# Minibinder design review: chloramphenicol acetyltransferase

Target, chloramphenicol acetyltransferase from a Saprospiraceae bacterium: MSYFQVNIDAWVRKNTYNYYKDYDDPYFNFTVNVDVSNLYHKAKSNNLSFFLSCLHTSLVAANRIENFKMRIEEGKLIQYDIINGGSTVLYDDGSFGFAYYSFKEDIFDFVRGGMAEIEERKKTKSFLPNEKGDHSNLIYFSSIPWFSFTSTKHANHHTINKSIPRISFGKYFKHNDVLLMPMSIEANHAIMDGYHFSLFLEEFDKTISSLN

Starting minibinder, 93 residues: SSLFDIDLSLLDFKNFDPENEEQAEALTRLYFNMDDFFFSGPGPEEKQELKEFLIQFFEQQGIDIDPRSMSLEELEKAFGKEFYKHFGDQFFQ

In silico complex, binder last:
Amino acid sequence: MSYFQVNIDAWVRKNTYNYYKDYDDPYFNFTVNVDVSNLYHKAKSNNLSFFLSCLHTSLVAANRIENFKMRIEEGKLIQYDIINGGSTVLYDDGSFGFAYYSFKEDIFDFVRGGMAEIEERKKTKSFLPNEKGDHSNLIYFSSIPWFSFTSTKHANHHTINKSIPRISFGKYFKHNDVLLMPMSIEANHAIMDGYHFSLFLEEFDKTISSLN
Amino acid sequence: SSLFDIDLSLLDFKNFDPENEEQAEALTRLYFNMDDFFFSGPGPEEKQELKEFLIQFFEQQGIDIDPRSMSLEELEKAFGKEFYKHFGDQFFQ
């Protein structure tokens, strides 16, 4: 796993970083509706999980923006070369597990790999979030398929690493012939702000627009 | 304030109406609190909070179990089964 330490003293966000790095709840939330029409149709026509397709699009965007690859570990700001995904999974026997999704640029490779990971977790059922790998090179993803939320926020009472971004997808809905999906992004304000969320949305939309 | 201070009258899974915004918000809060609970590695106080919440939850649902005789692990699994029964198919599509 490749990463390097960011030189905070030379970093443009030095003052913002030092102000927020020790906050008990440093998360900043941004919630928007995104046009997922092309992504939904591509996923449906190719028998791909729509959840994992959204996860892929989000990881493509995150991996293009340095701030989404930064983490605070042991009081140091580090930047990973590649950011992966993770999510809680619920099995039909009522047990909870966690799936870790290795990033692949190709959507078919990513989504098929993700479904294989979920199936493997069903068989083993024996790990907690910290057991698979205690690395912070993830974005945590959640799906809220019952609610087209306009805002949402994690409780964050006992977070293990508050520099890991969290992305949630809501229930998509039709509006004026497009399919809109609520998307919530929570990230550490020491690391990024609304400008970086705007860059993420631009990359997200570009990725969807480039689908065949 | 408690992680599980949620109005249980809004969490009737058998009669859940996703068009009812209060019910949808309550279910979302419950799901996020459960998700945060599993990510955070909870201590004894948080585990006791969850146990008391799940006992009250099951007493309200009218399911033929005795939640007060169950361990936290048994309650968690029973909750997961009930959640999957009503909402599980939506998650991995």

The site spans target strands carrying Leu90, Phe96, Phe98 and Ser142, along with neighbouring loops. Binder helix 1 runs from the target's hydrophobic Ile144–Phe147 loop toward its polar His154 and Arg166, while helix 3 meets the target's acidic turn at Asp92 and Asp93. All structures and binding outcomes here come from computation, not measurement. Residues belong to the binder unless identified as the target's.

## 1. Phe32→Leu + Phe39→Met

Predicted binding improves, and this design becomes the current lead. On helix 1, Phe32 touches target Ile144, Thr152, His154 and Ser168, whereas leucine keeps only the hydrophobic Ile144. Met39 preserves the contacts with target Phe98 and Tyr140. Less bulky side chains may fit more easily, but neither replacement can be credited alone.

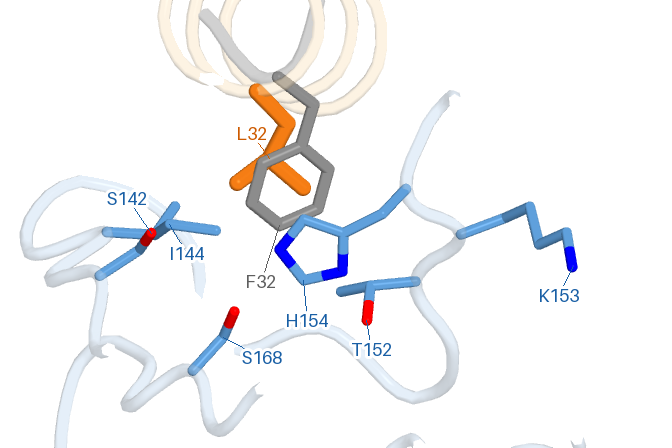
Phe32→Leu, with the old side chain gray, the new one orange, and target residues including Ile144 and His154 blue. Throughout, dashed lines are the polar contacts of just the one model drawn; the text follows the consensus of the predictions, so the two can differ.

## 2. Ala24→Met + Leu32→Tyr + Glu76→Asp

The modelled interface deteriorates sharply, and the binder can no longer be placed reliably. In the current lead, Ala24 rests on target Phe147, Leu32 meets target Ile144, and Glu76 only grazes the surface. The larger side chains may crowd helix 1, though there are no dependable new contacts to check.

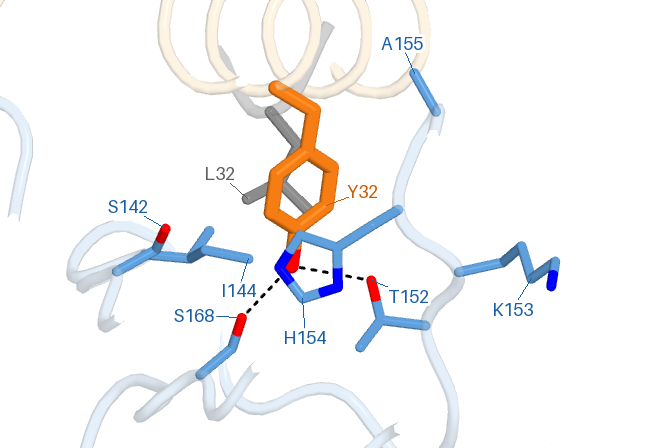
Leu32→Tyr near target Ile144, Thr152 and His154.

## 3. Tyr31→Trp + Gln56→Arg + Lys77→Arg

These replacements are predicted to strengthen binding, and all are carried forward. Tyr31 touches only target Trp146; tryptophan also reaches target Leu90 and Phe96 and hydrogen-bonds to the target's Ser143 backbone. Arg77 trades target Asp93 for Ser95, while position 56, on helix 2, makes no lasting contact. The broader ring plausibly drives the gain, although its effect is not isolated.

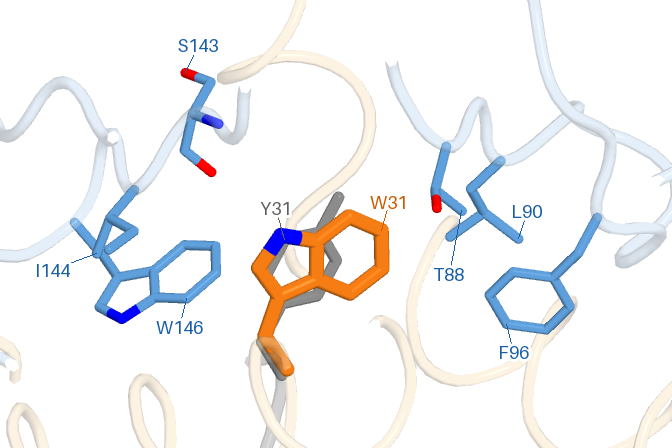
Tyr31→Trp among target Leu90, Phe96, Ser143 and Trp146.

## 4. Leu3→Gln

Predicted binding is essentially unchanged, so Leu3 stays. In the N-terminal loop, glutamine settles against target Ala155, which leucine only brushes. Ser40 gains contact with target His157, while Asp36 loses its hydrogen bond to target His154. This edge appears to accept either a polar or a nonpolar side chain.

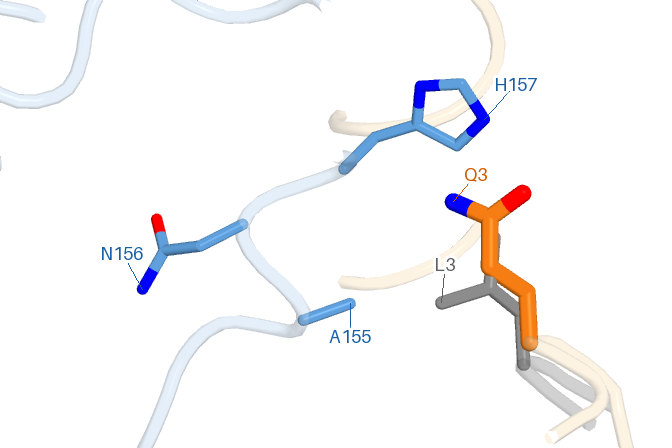
Leu3→Gln beside target Ala155, Asn156 and His157.

## 5. Ala24→Val + Trp31→Tyr + Tyr84→Lys

By the model, this design is much less likely to bind. Val24 still meets target Phe147, but Tyr31 gives up target Leu90, Phe96 and Ser143. On helix 3, Lys84 exchanges tyrosine's packing along target Leu90–Asp92 for a salt bridge to that aspartate. Phe83 also loses target Leu90, suggesting that a new charge pair cannot repay so much lost hydrophobic cover.

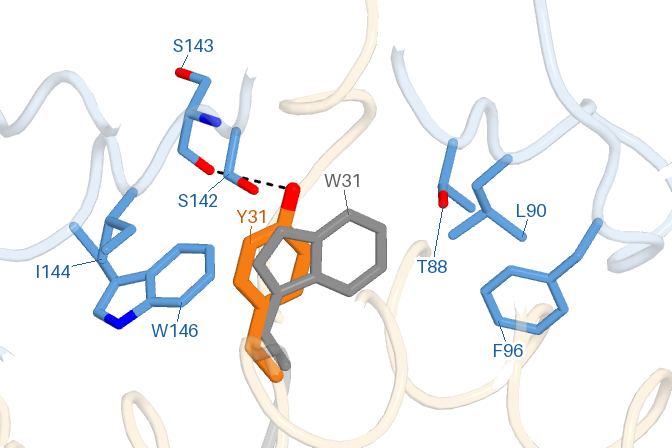
Trp31→Tyr with target Leu90, Phe96 and Trp146.

## 6. Tyr84→Leu

This replacement is predicted to weaken binding. Leucine retains target Leu90 and Asp92 but misses Tyr91 between them. Arg77, Lys81 and Phe91 also shed contacts, although Arg77 gains a salt bridge to target Asp93. Hydrophobicity alone seems insufficient: tyrosine's long, flat side chain may help seat helix 3.

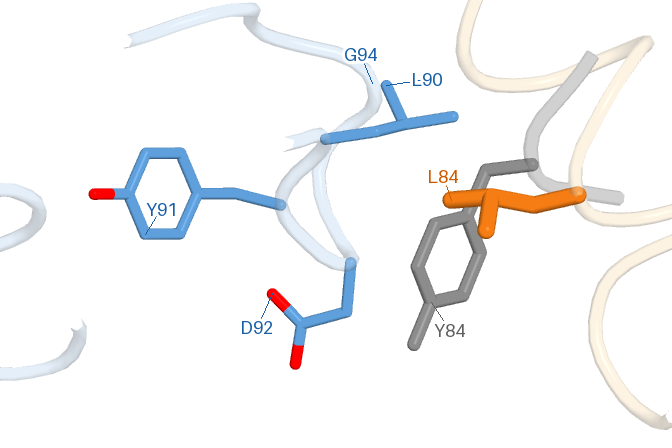
Tyr84→Leu alongside target Leu90, Tyr91 and Asp92.

## 7. Asp36→Asn

The modelled interface holds level, and the current lead stands. Asp36, on helix 1, forms a salt bridge with target Arg166 and hydrogen bonds with the target's His154 and Ala155 backbone. Asparagine makes just a hydrogen bond to the same arginine, so a neutral polar partner may be enough.

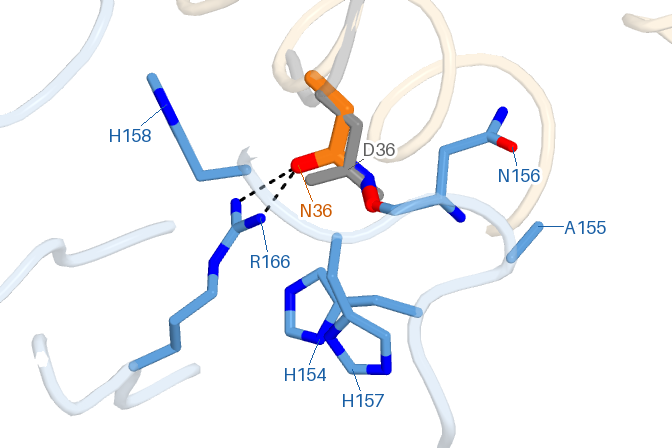
Asp36→Asn near target His154, Ala155 and Arg166.

## 8. Met39→Val

Predicted binding stays about the same, and Met39 is retained. Valine keeps target Phe98 and swaps target Tyr140 for Ile160, while Asp36 shifts from target His154 toward Asn156. The patch seems to accommodate hydrophobic side chains of different shapes.

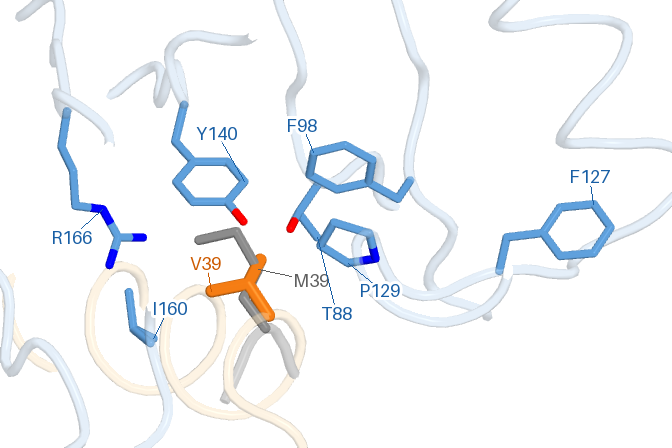
Met39→Val among target Phe98, Tyr140 and Ile160.

## 9. Leu32→Phe + Asp36→Gly

Predicted binding is reduced. Phe32 recovers target Thr152 and Ser168, but Gly36 has no side chain to engage target His154 or Arg166, and Trp31 loses its hydrogen bond. Glycine also tends to destabilize helices. Either replacement could be responsible, since Phe32 belongs to the less favored starting design too.

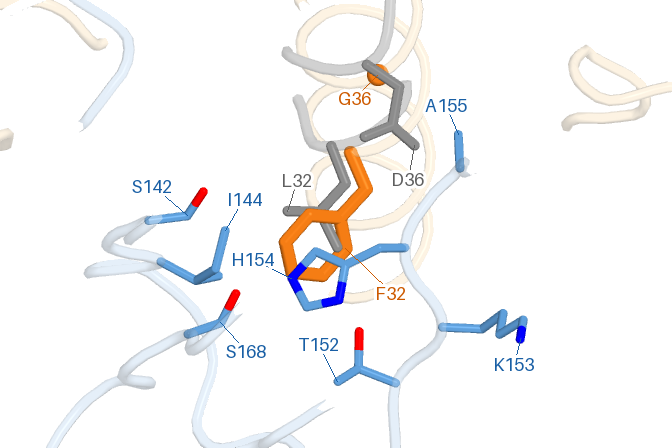
Leu32→Phe + Asp36→Gly with target Ile144, His154 and Ala155.

## 10. Trp31→Tyr + Arg77→Lys + Lys81→Ser

The modelled interface deteriorates. Tyr31 picks up target Ile144 but again loses target Leu90, Phe96 and Ser143. Lys77 moves from target Gly94 and Ser95 to Asp93, and Ser81 exchanges packing on that turn for a hydrogen bond to its backbone. The result fits a preference for Trp31, though the helix 3 replacements may contribute.

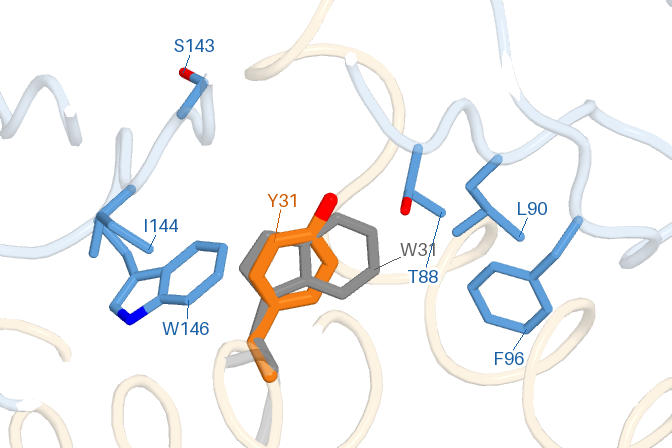
Trp31→Tyr beside target Leu90, Phe96, Ile144 and Trp146.

## 11. Asn33→Ile

By the model, this design is about as likely to bind as the current lead, which stays. Asn33, on helix 1, only skims target Ala155, and isoleucine finds no consistent partner. Nearby contacts shift from target His154 toward Ala155–His157, but the added hydrophobic surface apparently has nothing to cover.

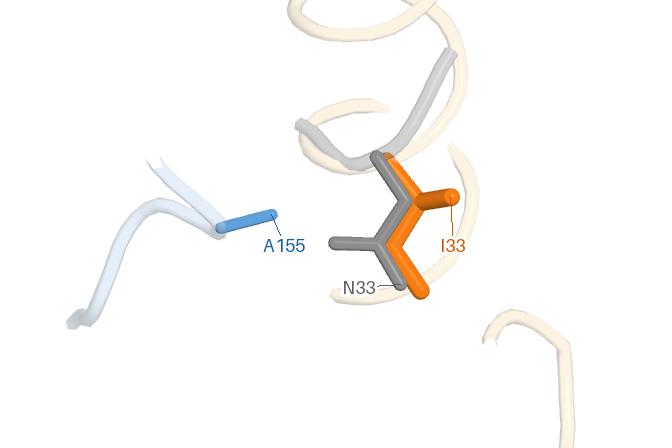
Asn33→Ile near target Ala155.

## 12. Asp35→Glu

The modelled interface improves, making this design the current lead. On helix 1, Asp35 hydrogen-bonds to target Thr88 and Ser142; glutamate keeps the serine bond and lies against the threonine. Glu21, Asp36 and Ser40 gain contacts with target Phe147, Ile160 and His157, respectively. The extra methylene may let the helix settle better, even though Trp31 loses its hydrogen bond and Asp36 its packing against target His154.

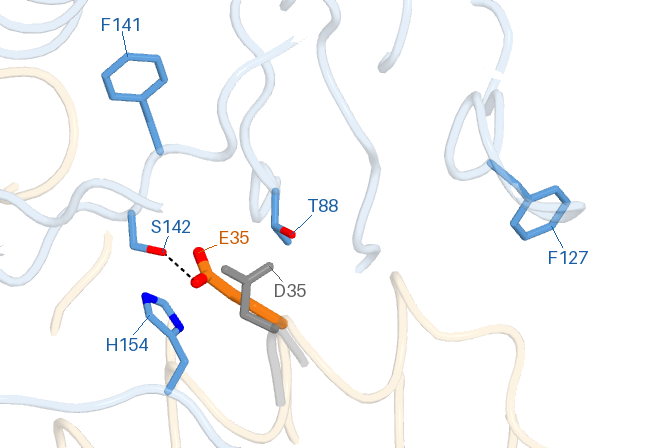
Asp35→Glu with target Thr88 and Ser142.

## 13. Glu46→Tyr

Predicted binding shows no clear change, so Glu46 remains. Both side chains, on helix 2, scarcely reach target His158. The contacts just gained by Glu21, Asp36 and Ser40 disappear without evident cost, so they probably do not explain the benefit of Glu35 by themselves.

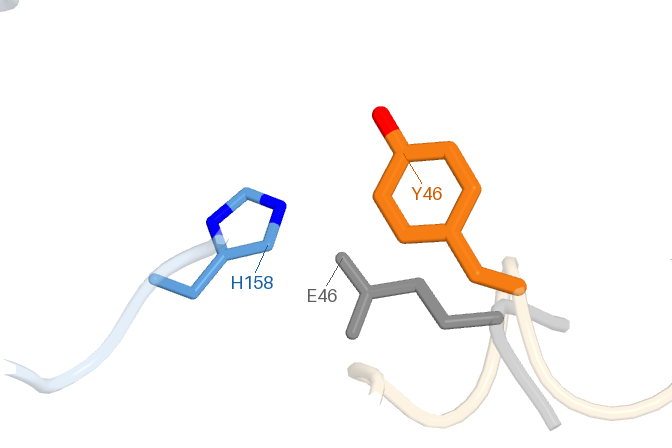
Glu46→Tyr near target His158, with the old binder superimposed on the new pose.

## 14. Ala24→Lys + Asp36→Ser

This pair is predicted to weaken binding. Lys24 keeps target Phe147 and adds target Trp146, but Phe16 and Glu21 lose their hold on that loop. Ser36 hydrogen-bonds to the target's Ala155 backbone while giving up target Ile160 and Arg166. Crowding at the loop or loss of the salt bridge could each account for the decline.

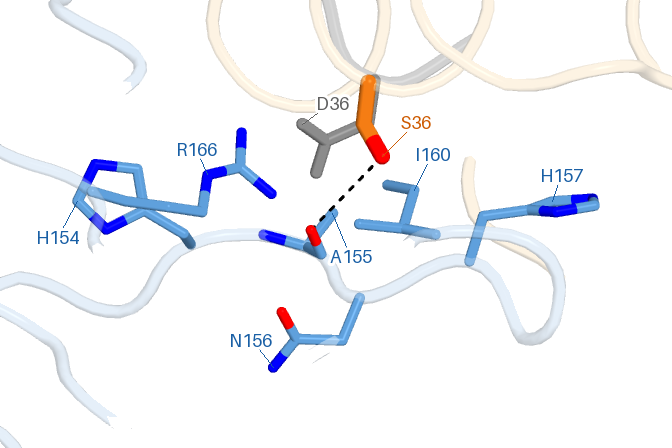
Asp36→Ser among target Ala155, Ile160 and Arg166.

## 15. Asp36→Ser + Ser40→Asn + Tyr84→Ile

Predicted binding falls below that of the current lead. Ser36 again misses target Arg166, and Asn40 loses serine's hydrogen bonds to target His157 and Thr159. Ile84, like leucine, fails to reach target Tyr91, with the same losses along helix 3. That parallel implicates position 84 without excluding the other replacements.

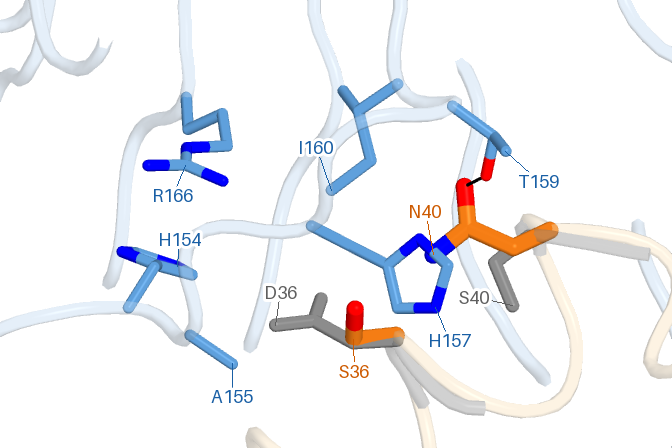
Asp36→Ser + Ser40→Asn beside target His157, Thr159, Ile160 and Arg166.

## The best design and what the target wants

Design 12 is the best overall, with predicted binding greatly improved over the start. It carries Tyr31→Trp + Phe32→Leu + Asp35→Glu + Phe39→Met + Gln56→Arg + Lys77→Arg.

Its sequence: SSLFDIDLSLLDFKNFDPENEEQAEALTRLWLNMEDFFMSGPGPEEKQELKEFLIRFFEQQGIDIDPRSMSLEELERAFGKEFYKHFGDQFFQ

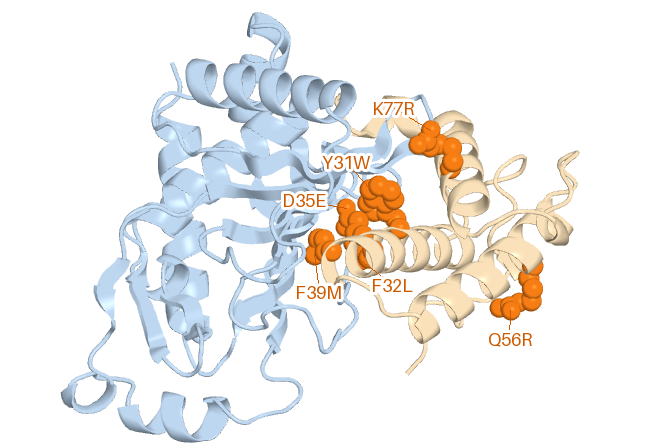
The whole complex, with the target pale blue, the binder pale orange, and side chains that differ from the start as orange spheres.

The predictions favor a binder whose helices 1 and 3 cover target Leu90, Phe96 and Trp146 with aromatic side chains. Tryptophan at 31 spans all three, though its support comes from combined replacements. Tyrosine at 84 outperforms leucine in a direct comparison. Phe83 and Phe91 add to this surface but are untested.

Along helix 1, the model prefers glutamate to aspartate at 35, facing target Thr88 and Ser142. It also appears to favor leucine at 32 and a polar partner for target Arg166 at 36, either aspartate or asparagine. Methionine and valine serve similarly at 39, and the replacements tried at 3, 33 and 46 offer no predicted gain.

The predictions argue against aliphatic residues or lysine at 84. More tentatively, because these changes come in combinations, they discourage tyrosine at 31, aromatic rings at 32, glycine or serine at 36, and enlarging Ala24.